# Nanobody variants against a plant lipid-transfer superfamily protein

The target is a bifunctional inhibitor/lipid-transfer protein/seed storage 2S albumin superfamily protein from Mesangiospermae.

Target sequence: MILSCAGSDPDKDRKECTEQLVGLATCLPYVGGNAKAPTPDCCSGLKQVLKTSKKCLCVIIRDRNDPELGLTINVTLALGLPSVCNAPANVSQCPGMSSDL

Starting nanobody, numbered sequentially along the chain: QVQLVQSGGGLVQAGGSLRLSCAASVRDFGFYRIGWYRQAPGKQRELVADIKANGITKYADSGKGRFTISRDNAKNTVYLQMNRLKPEDTAVYYCHARNALDSDYHAWGQGTQVTVSS

Backbone model:
Amino acid sequence: MILSCAGSDPDKDRKECTEQLVGLATCLPYVGGNAKAPTPDCCSGLKQVLKTSKKCLCVIIRDRNDPELGLTINVTLALGLPSVCNAPANVSQCPGMSSDL
Amino acid sequence: QVQLVQSGGGLVQAGGSLRLSCAASVRDFGFYRIGWYRQAPGKQRELVADIKANGITKYADSGKGRFTISRDNAKNTVYLQMNRLKPEDTAVYYCHARNALDSDYHAWGQGTQVTVSS
């Protein structure tokens, strides 16, 4: 039996990232447009995720428009968040997200 | 694992109001979707109101216009305000939390009895 090599399972990708994204829950008001600035907890969580799990940021941005997620993420605010938090400058572009812009 | 503690409920006369509370023990509450469900004796559990992580709400027809779901992310708490209560609202009310990223992170509250006397 050939296990599928076609396409990833978005639910599996999100499951693999859930623990790594815990620290970003406090960023949601900012990236959703409901807060003027990120909180210190948001920025600390972002720095940790950028250090250890950049792929997980891409997963949540990729899936931001899935109505089952029930999240509101403005991509411009999300992409600008590292700069606002003074986080490391070497953030990689997310695969596939460039096609949306 | 998610743990939910419910409060509120009790006995009220028809036309009265109650507010139910559901407090969650999680660090990532902002990723959770919370729903209120009810189950009357001999009936299936049914959705009453739902609030997504982004605050978008949905209401079942039975409580629409009388019930309001809200969330306070700073307190890790979701509320159900029930106004103009009717005897047919008598049921055990449960909150249910589900992580938007991973449905394996979910839990039910312990249930709270709401009894509406005529």

All structures here are computer models, and the binding outcomes are predicted from them rather than measured.

## A100->V

Think of A100->V as a predicted upgrade to binding. In the binder's CDR3, alanine rests against target loop residue L69, while valine reaches both L69 and L71. Two extra methyl groups probably suit this greasy pair of leucines. The variant becomes the parent sequence, the design that the next swaps are made on and compared with.

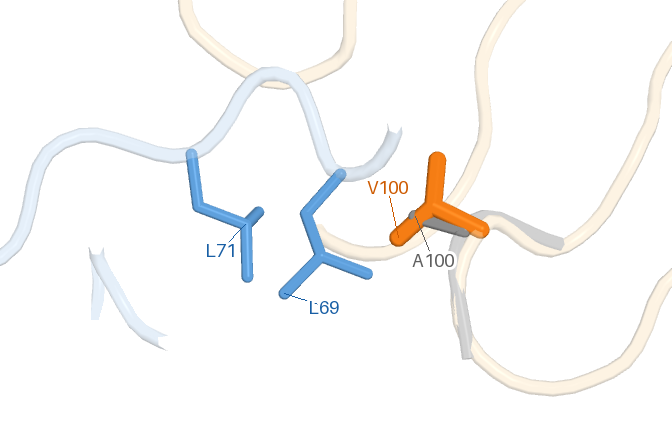
A100->V beside target L69 and L71, with the old side chain gray, the new one orange and target residues blue. Each close-up shows one of several predicted models, with close polar atoms joined by dashes; the discussion ignores those that don't recur across predictions.

## A53->P + Y105->I

A53->P + Y105->I vs. the parent sequence: stronger in the prediction. In CDR2, alanine only grazes the target's L69–L71 stretch, whereas proline sits against G70 and L71 and may stiffen the binder loop. In CDR3, isoleucine gives up tyrosine's hydrogen bond to target E19 and most of its contact with T18. Binder V100 also loses L71. The new packing makes proline the likelier contributor, though the swaps aren't separated. Both carry forward.

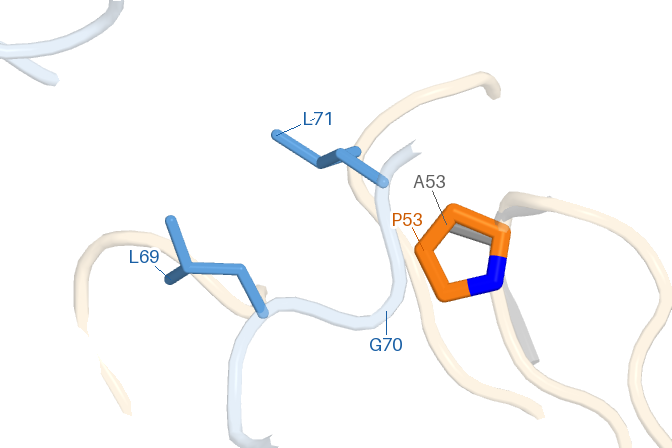
A53->P with target L69, G70 and L71.

## L101->Y + I105->F

Note re L101->Y + I105->F: it sharply weakens predicted affinity. CDR3's L101 lies against target helix residues R14, T18 and L21. Tyrosine keeps R14 but trades the other two for loop residues L69 and L71. Phenylalanine adds packing on target T18 and E19, and binder F31 gains L24 and I60, but binder N54 loses its hydrogen bond to T72. The added contacts don't pay off, perhaps because the rings disturb the fit. Neither swap stays.

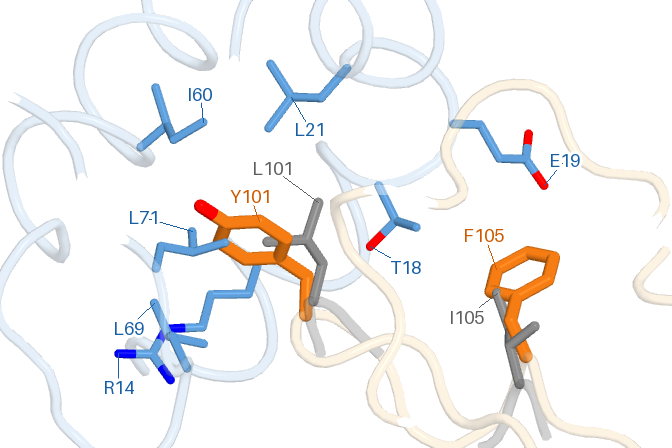
L101->Y + I105->F with target R14, T18, E19, L21, I60, L69 and L71.

## D28->H + L101->S

Against the parent sequence, D28->H + L101->S likely loses on binding, and by a lot. CDR1's D28 normally touches target V22, and L101 covers R14, T18 and L21. The variant has no reliable modelled pose, so its contacts are unknown. Losing the acid or the leucine's nonpolar surface could each be responsible, and both swaps are dropped.

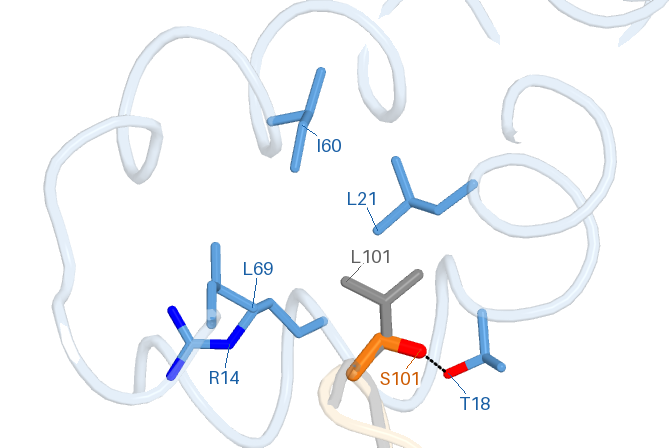
L101->S with target R14, T18, L21, I60 and L69.

## P53->V + N54->E + D104->T

Think of P53->V + N54->E + D104->T as a major downgrade to predicted binding. In the parent sequence, P53 and N54 lie along target G70 and L71, N54 hydrogen-bonds to G70's backbone and to T72, and CDR3's D104 forms a salt bridge with K15. Glutamate lacks asparagine's side-chain hydrogen-bond donor, and threonine has no charge. With no trustworthy pose, the blame can't be divided, and all three are discarded.

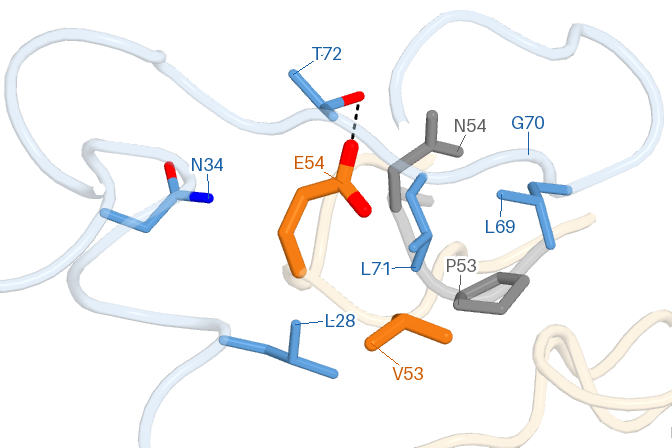
N54->E + P53->V with target L28, N34, L69, G70, L71 and T72.

## L101->T + D102->N + S103->R

L101->T + D102->N + S103->R vs. the parent sequence: predicted to be stronger. Of leucine's three target partners, threonine keeps only L21. Asparagine still lies against target K15, as aspartate did, and turns a simple contact with T18 into a hydrogen bond. Neither serine nor arginine at 103 holds a steady contact, and binder N54 loses its bond to target T72. The new hydrogen bond may outweigh these losses, but no swap is isolated. This is the new parent sequence.

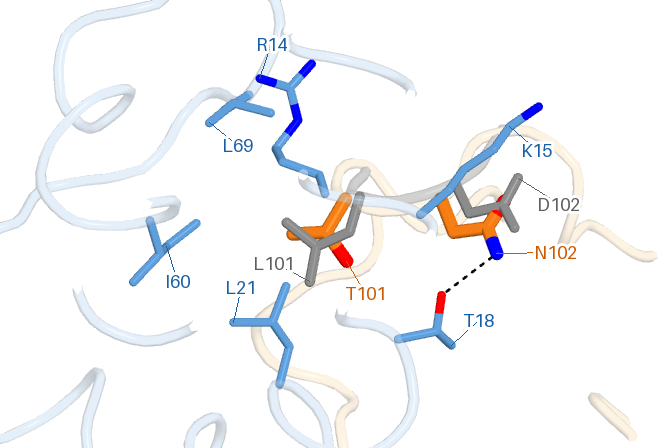
L101->T + D102->N with target R14, K15, T18, L21, I60 and L69.

## P53->I

Note re P53->I: it greatly weakens predicted affinity. Isoleucine touches target G70 and L71 just as proline does, but its neighbors suffer. Binder K52 loses both its hydrogen bond to the target's P67 backbone and its contact with G70, and binder N54 comes off L71. A side chain branched right next to the backbone (beta-branched) may distort this part of CDR2. Proline stays.

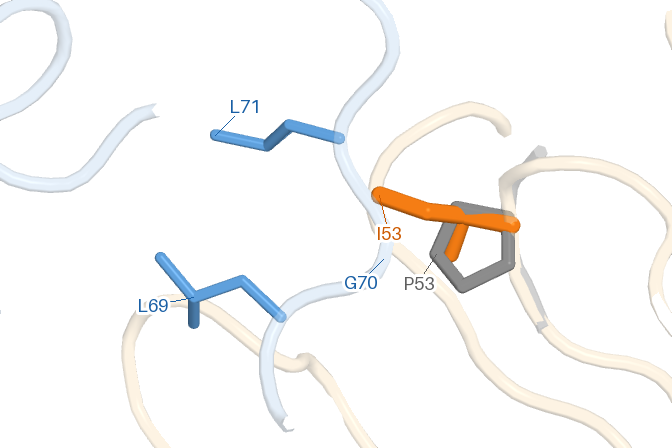
P53->I with target L69, G70 and L71.

## F31->L + P53->N + V100->I

Against the parent sequence, F31->L + P53->N + V100->I likely loses on binding. CDR1's F31 spans target L21, A25, L28 and L71, while the smaller leucine reaches only the first two. N53 trades proline's packing for a hydrogen bond to the target's L69 backbone, and I100 simply keeps L69. Binder T101 gains R14, but K52 leaves G70, and N54 loses L71 and its backbone-to-backbone bond with G70. The thinner packing in CDR1 and CDR2 plausibly explains the loss, and nothing carries forward.

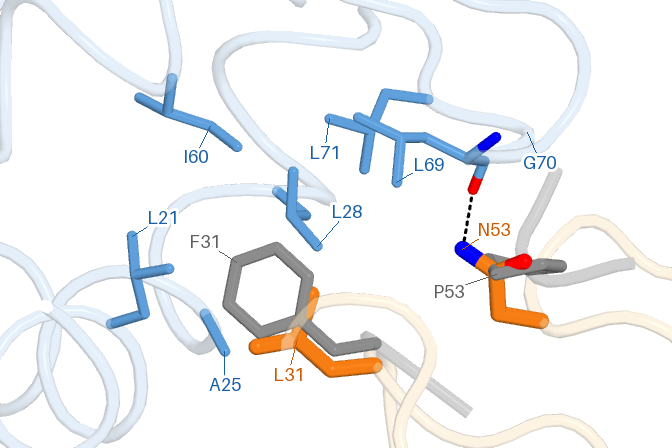
F31->L + P53->N with target L21, A25, L28, I60, L69, G70 and L71.

## R27->D + N54->Y

Think of R27->D + N54->Y as a steep predicted downgrade to binding. The first swap reverses the charge of a CDR1 residue lying on target V22. The second puts a large ring where asparagine hydrogen-bonds to target G70. Either could upset the fit, and the model settles on no dependable pose. The parent sequence stands.

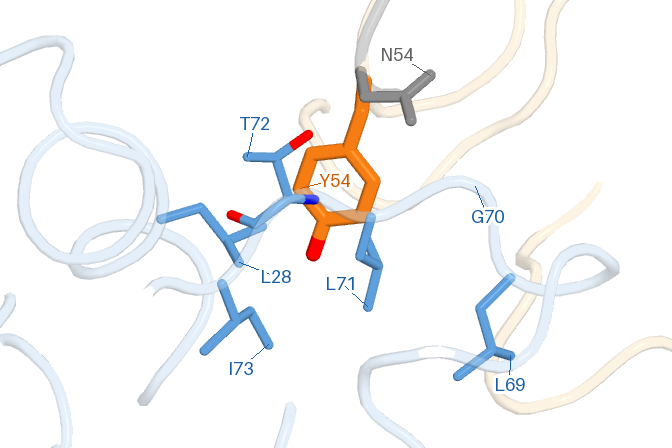
N54->Y laid onto the earlier design's pose, with target L28, L69, G70, L71, T72 and I73.

## P53->V

P53->V vs. the parent sequence: much weaker in the prediction. Valine keeps proline's contacts with target G70 and L71, but binder K52 lets go of P67 and G70, and N54 lets go of L71. These are the same losses that isoleucine causes, which supports beta-branching as the problem. The swap is dropped.

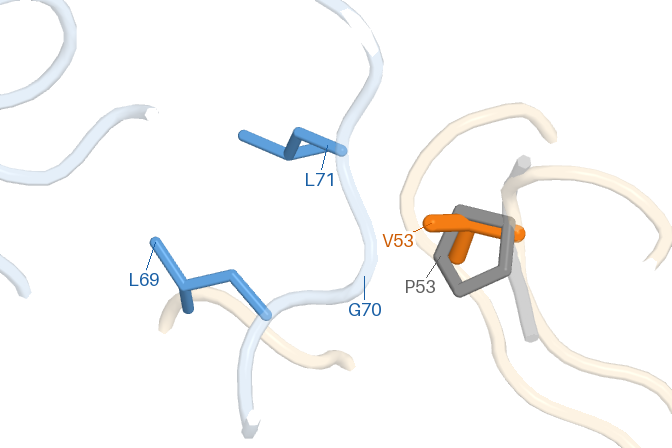
P53->V with target L69, G70 and L71.

## I105->L

Note re I105->L: it leaves predicted affinity about as is. Both isomers only brush target T18, so rearranging the side chain probably changes little at this edge of the interface. Binder T101 picks up target R14 with no clear benefit. The parent sequence keeps isoleucine.

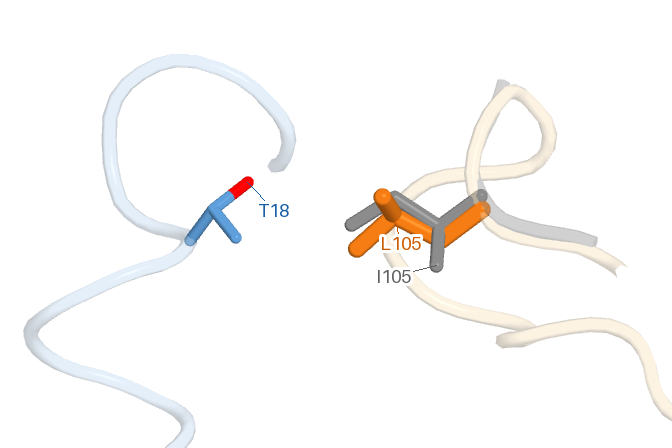
I105->L with target T18.

## P53->A + V100->A + T101->L

Against the parent sequence, P53->A + V100->A + T101->L likely loses on binding. All three restore starting residues. A53 only skims target G70 and L71, A100 keeps L69, and L101 adds T18 to L21. Binder N54 regains its bond to target T72, while N102's hydrogen bond to T18 becomes plain contact. That lost bond and the looser fit at 53 may both matter. The reversions are not kept.

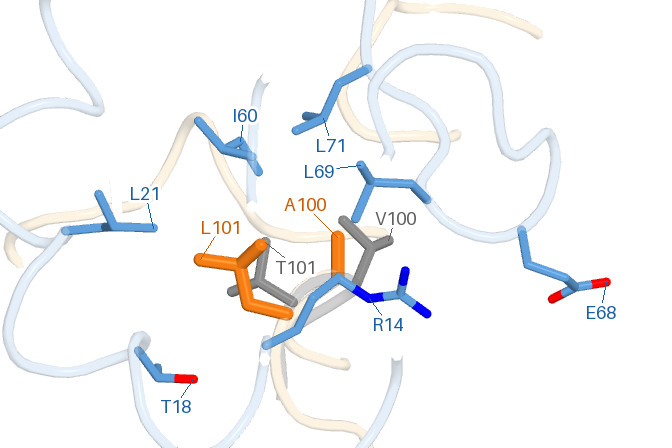
T101->L + V100->A with target R14, T18, L21, I60, E68, L69 and L71.

## R27->Y + D28->N + T101->K

Think of R27->Y + D28->N + T101->K as a severe downgrade to predicted binding. It alters both binder residues that touch target V22, and replaces the threonine on target L21 with a long, positive side chain. Lysine may be unwelcome near that leucine and the target's R14, but no credible pose emerges to check this. All three are discarded.

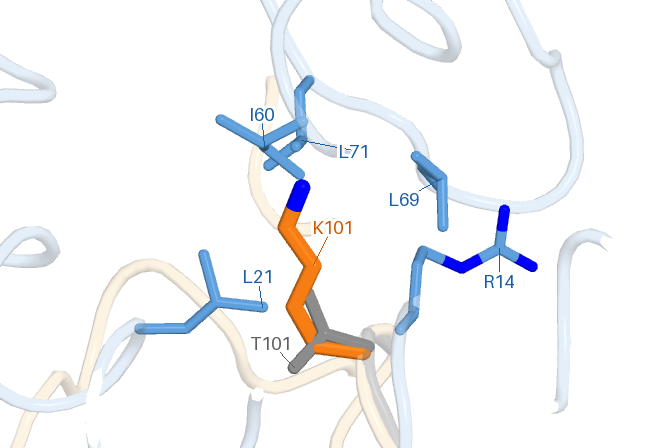
T101->K laid onto the earlier design's pose, with target R14, L21, I60, L69 and L71.

## V100->G

V100->G vs. the parent sequence: predicted to be weaker. Valine sits against target L69, whereas glycine makes only glancing contact with L69 and R14. Binder P53 picks up L69, but evidently doesn't compensate. Together with the gain from alanine to valine, this suggests that position 100 needs some nonpolar bulk. Valine stays.

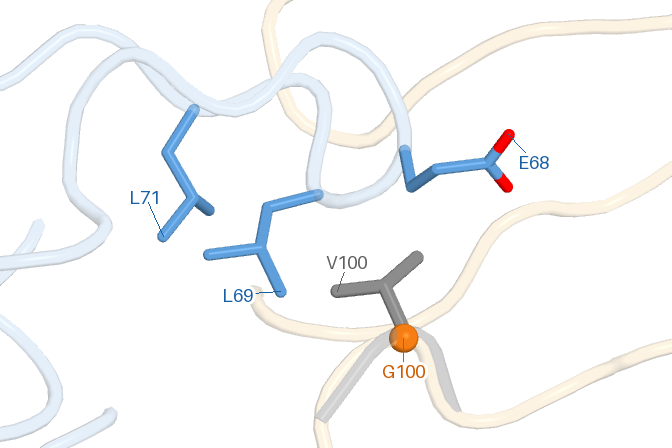
V100->G with target E68, L69 and L71.

## N54->Q + N102->H

Note re N54->Q + N102->H: it drastically weakens predicted affinity. The two binder asparagines hydrogen-bond to target G70 and T18, respectively. Glutamine holds the same amide one carbon farther out, and histidine substitutes a ring, so either might miss the required geometry. The pose is too uncertain to say which, and both asparagines remain.

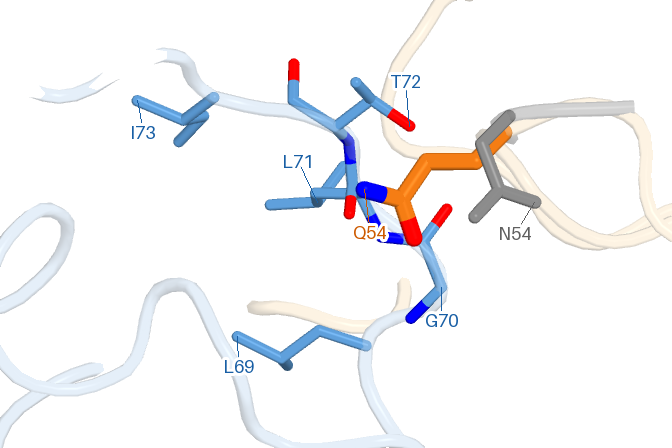
N54->Q laid onto the earlier design's pose, with target L69, G70, L71, T72 and I73.

## G30->E + P53->T

Against the parent sequence, G30->E + P53->T likely loses heavily on binding. CDR1's G30 hardly meets target L28 and L71, while glutamate lies against A25 and L28. T53 replaces proline's packing with hydrogen bonds to the target backbone at L69 and G70, and binder R103 gains a salt bridge with E68. Yet binder K52 again loses P67 and G70, and N54 loses L71. Threonine is also beta-branched, which fits the pattern, though a charge against nonpolar residues could hurt too. Neither swap stays.

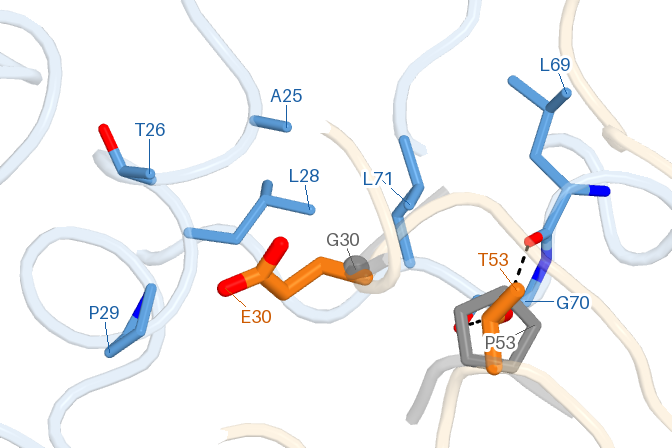
P53->T + G30->E with target A25, T26, L28, P29, L69, G70 and L71.

## P53->Y

Think of P53->Y as a roughly neutral swap for predicted binding. Tyrosine leaves target G70, keeps L71 and reaches L28, and binder T101 gains R14. Binder N54 loses L71 and one hydrogen bond to G70, but K52's contacts survive. Size alone is therefore unlikely to be the trouble at 53. Without a clear gain, the parent sequence keeps proline.

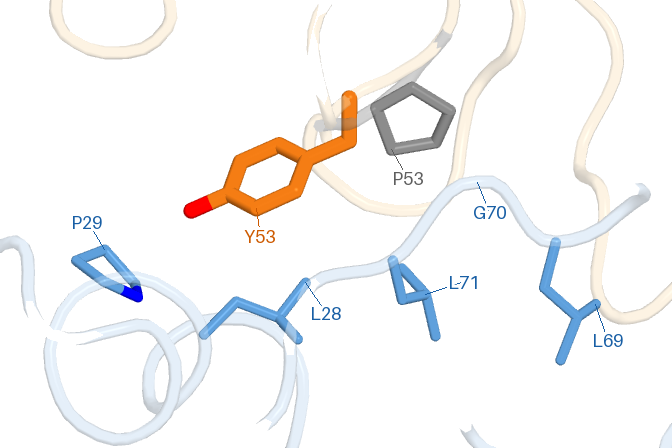
P53->Y with target L28, P29, L69, G70 and L71.

## K52->G + D104->R

K52->G + D104->R vs. the parent sequence: far weaker in the prediction. Glycine keeps neither lysine's hydrogen bond to the target's P67 backbone nor its contact with G70. Arginine turns the salt bridge with target K15 into a close pairing of positive charges. Both changes look costly, though their shares are unknown, and both are dropped.

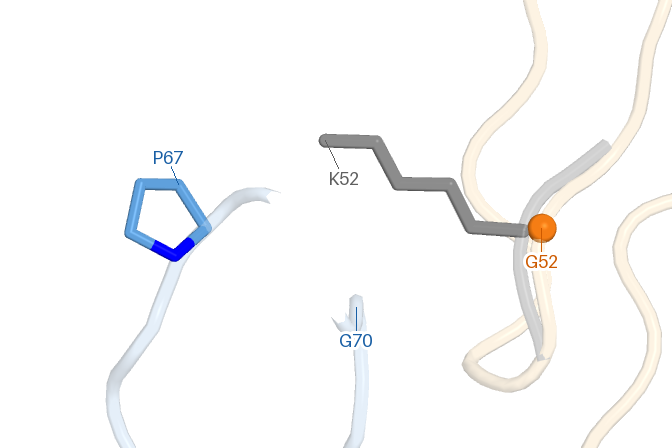
K52->G with target P67 and G70.

## The best design and what the target favors

The best design carries A53->P + A100->V + L101->T + D102->N + S103->R + Y105->I. It is predicted to bind far better than the starting nanobody, with a confidently modelled interface.

Final sequence: QVQLVQSGGGLVQAGGSLRLSCAASVRDFGFYRIGWYRQAPGKQRELVADIKPNGITKYADSGKGRFTISRDNAKNTVYLQMNRLKPEDTAVYYCHARNVTNRDIHAWGQGTQVTVSS

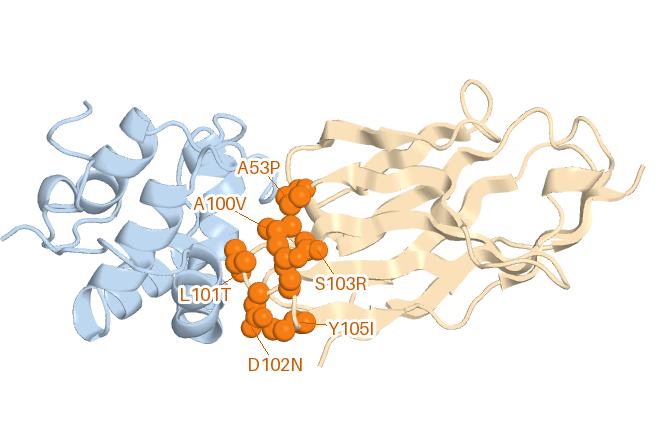
The whole final complex, with the target pale blue, the binder pale orange and side chains that differ from the start as orange spheres.

The predictions favor a binder that bridges the target's P67–L71 loop and its R14–L28 helical face. On the loop, they favor K52 bonding to the P67 backbone, N54 bonding to G70, proline between them (tyrosine does about as well), and valine at 100 against L69. Every variant replacing N54 fares badly, although each also carries other swaps.

On the helical face, the favored binder has a broad nonpolar side chain, F31, across L21, A25, L28 and L71, with R27 and D28 beside V22. A compact T101 meets L21, N102 hydrogen-bonds to T18, and acidic D104 pairs with K15. These preferences rest on combined swaps, so they are less certain individually. Binder positions 103 and 105 make little contact, and 105 takes isoleucine or leucine about equally well.

The predictions argue most clearly against beta-branched residues at 53 and glycine at 100, and more tentatively against tyrosine or lysine at 101 and a positive charge facing target K15. They also disfavor extra contacts that come at the expense of K52's and N54's hold on the target loop.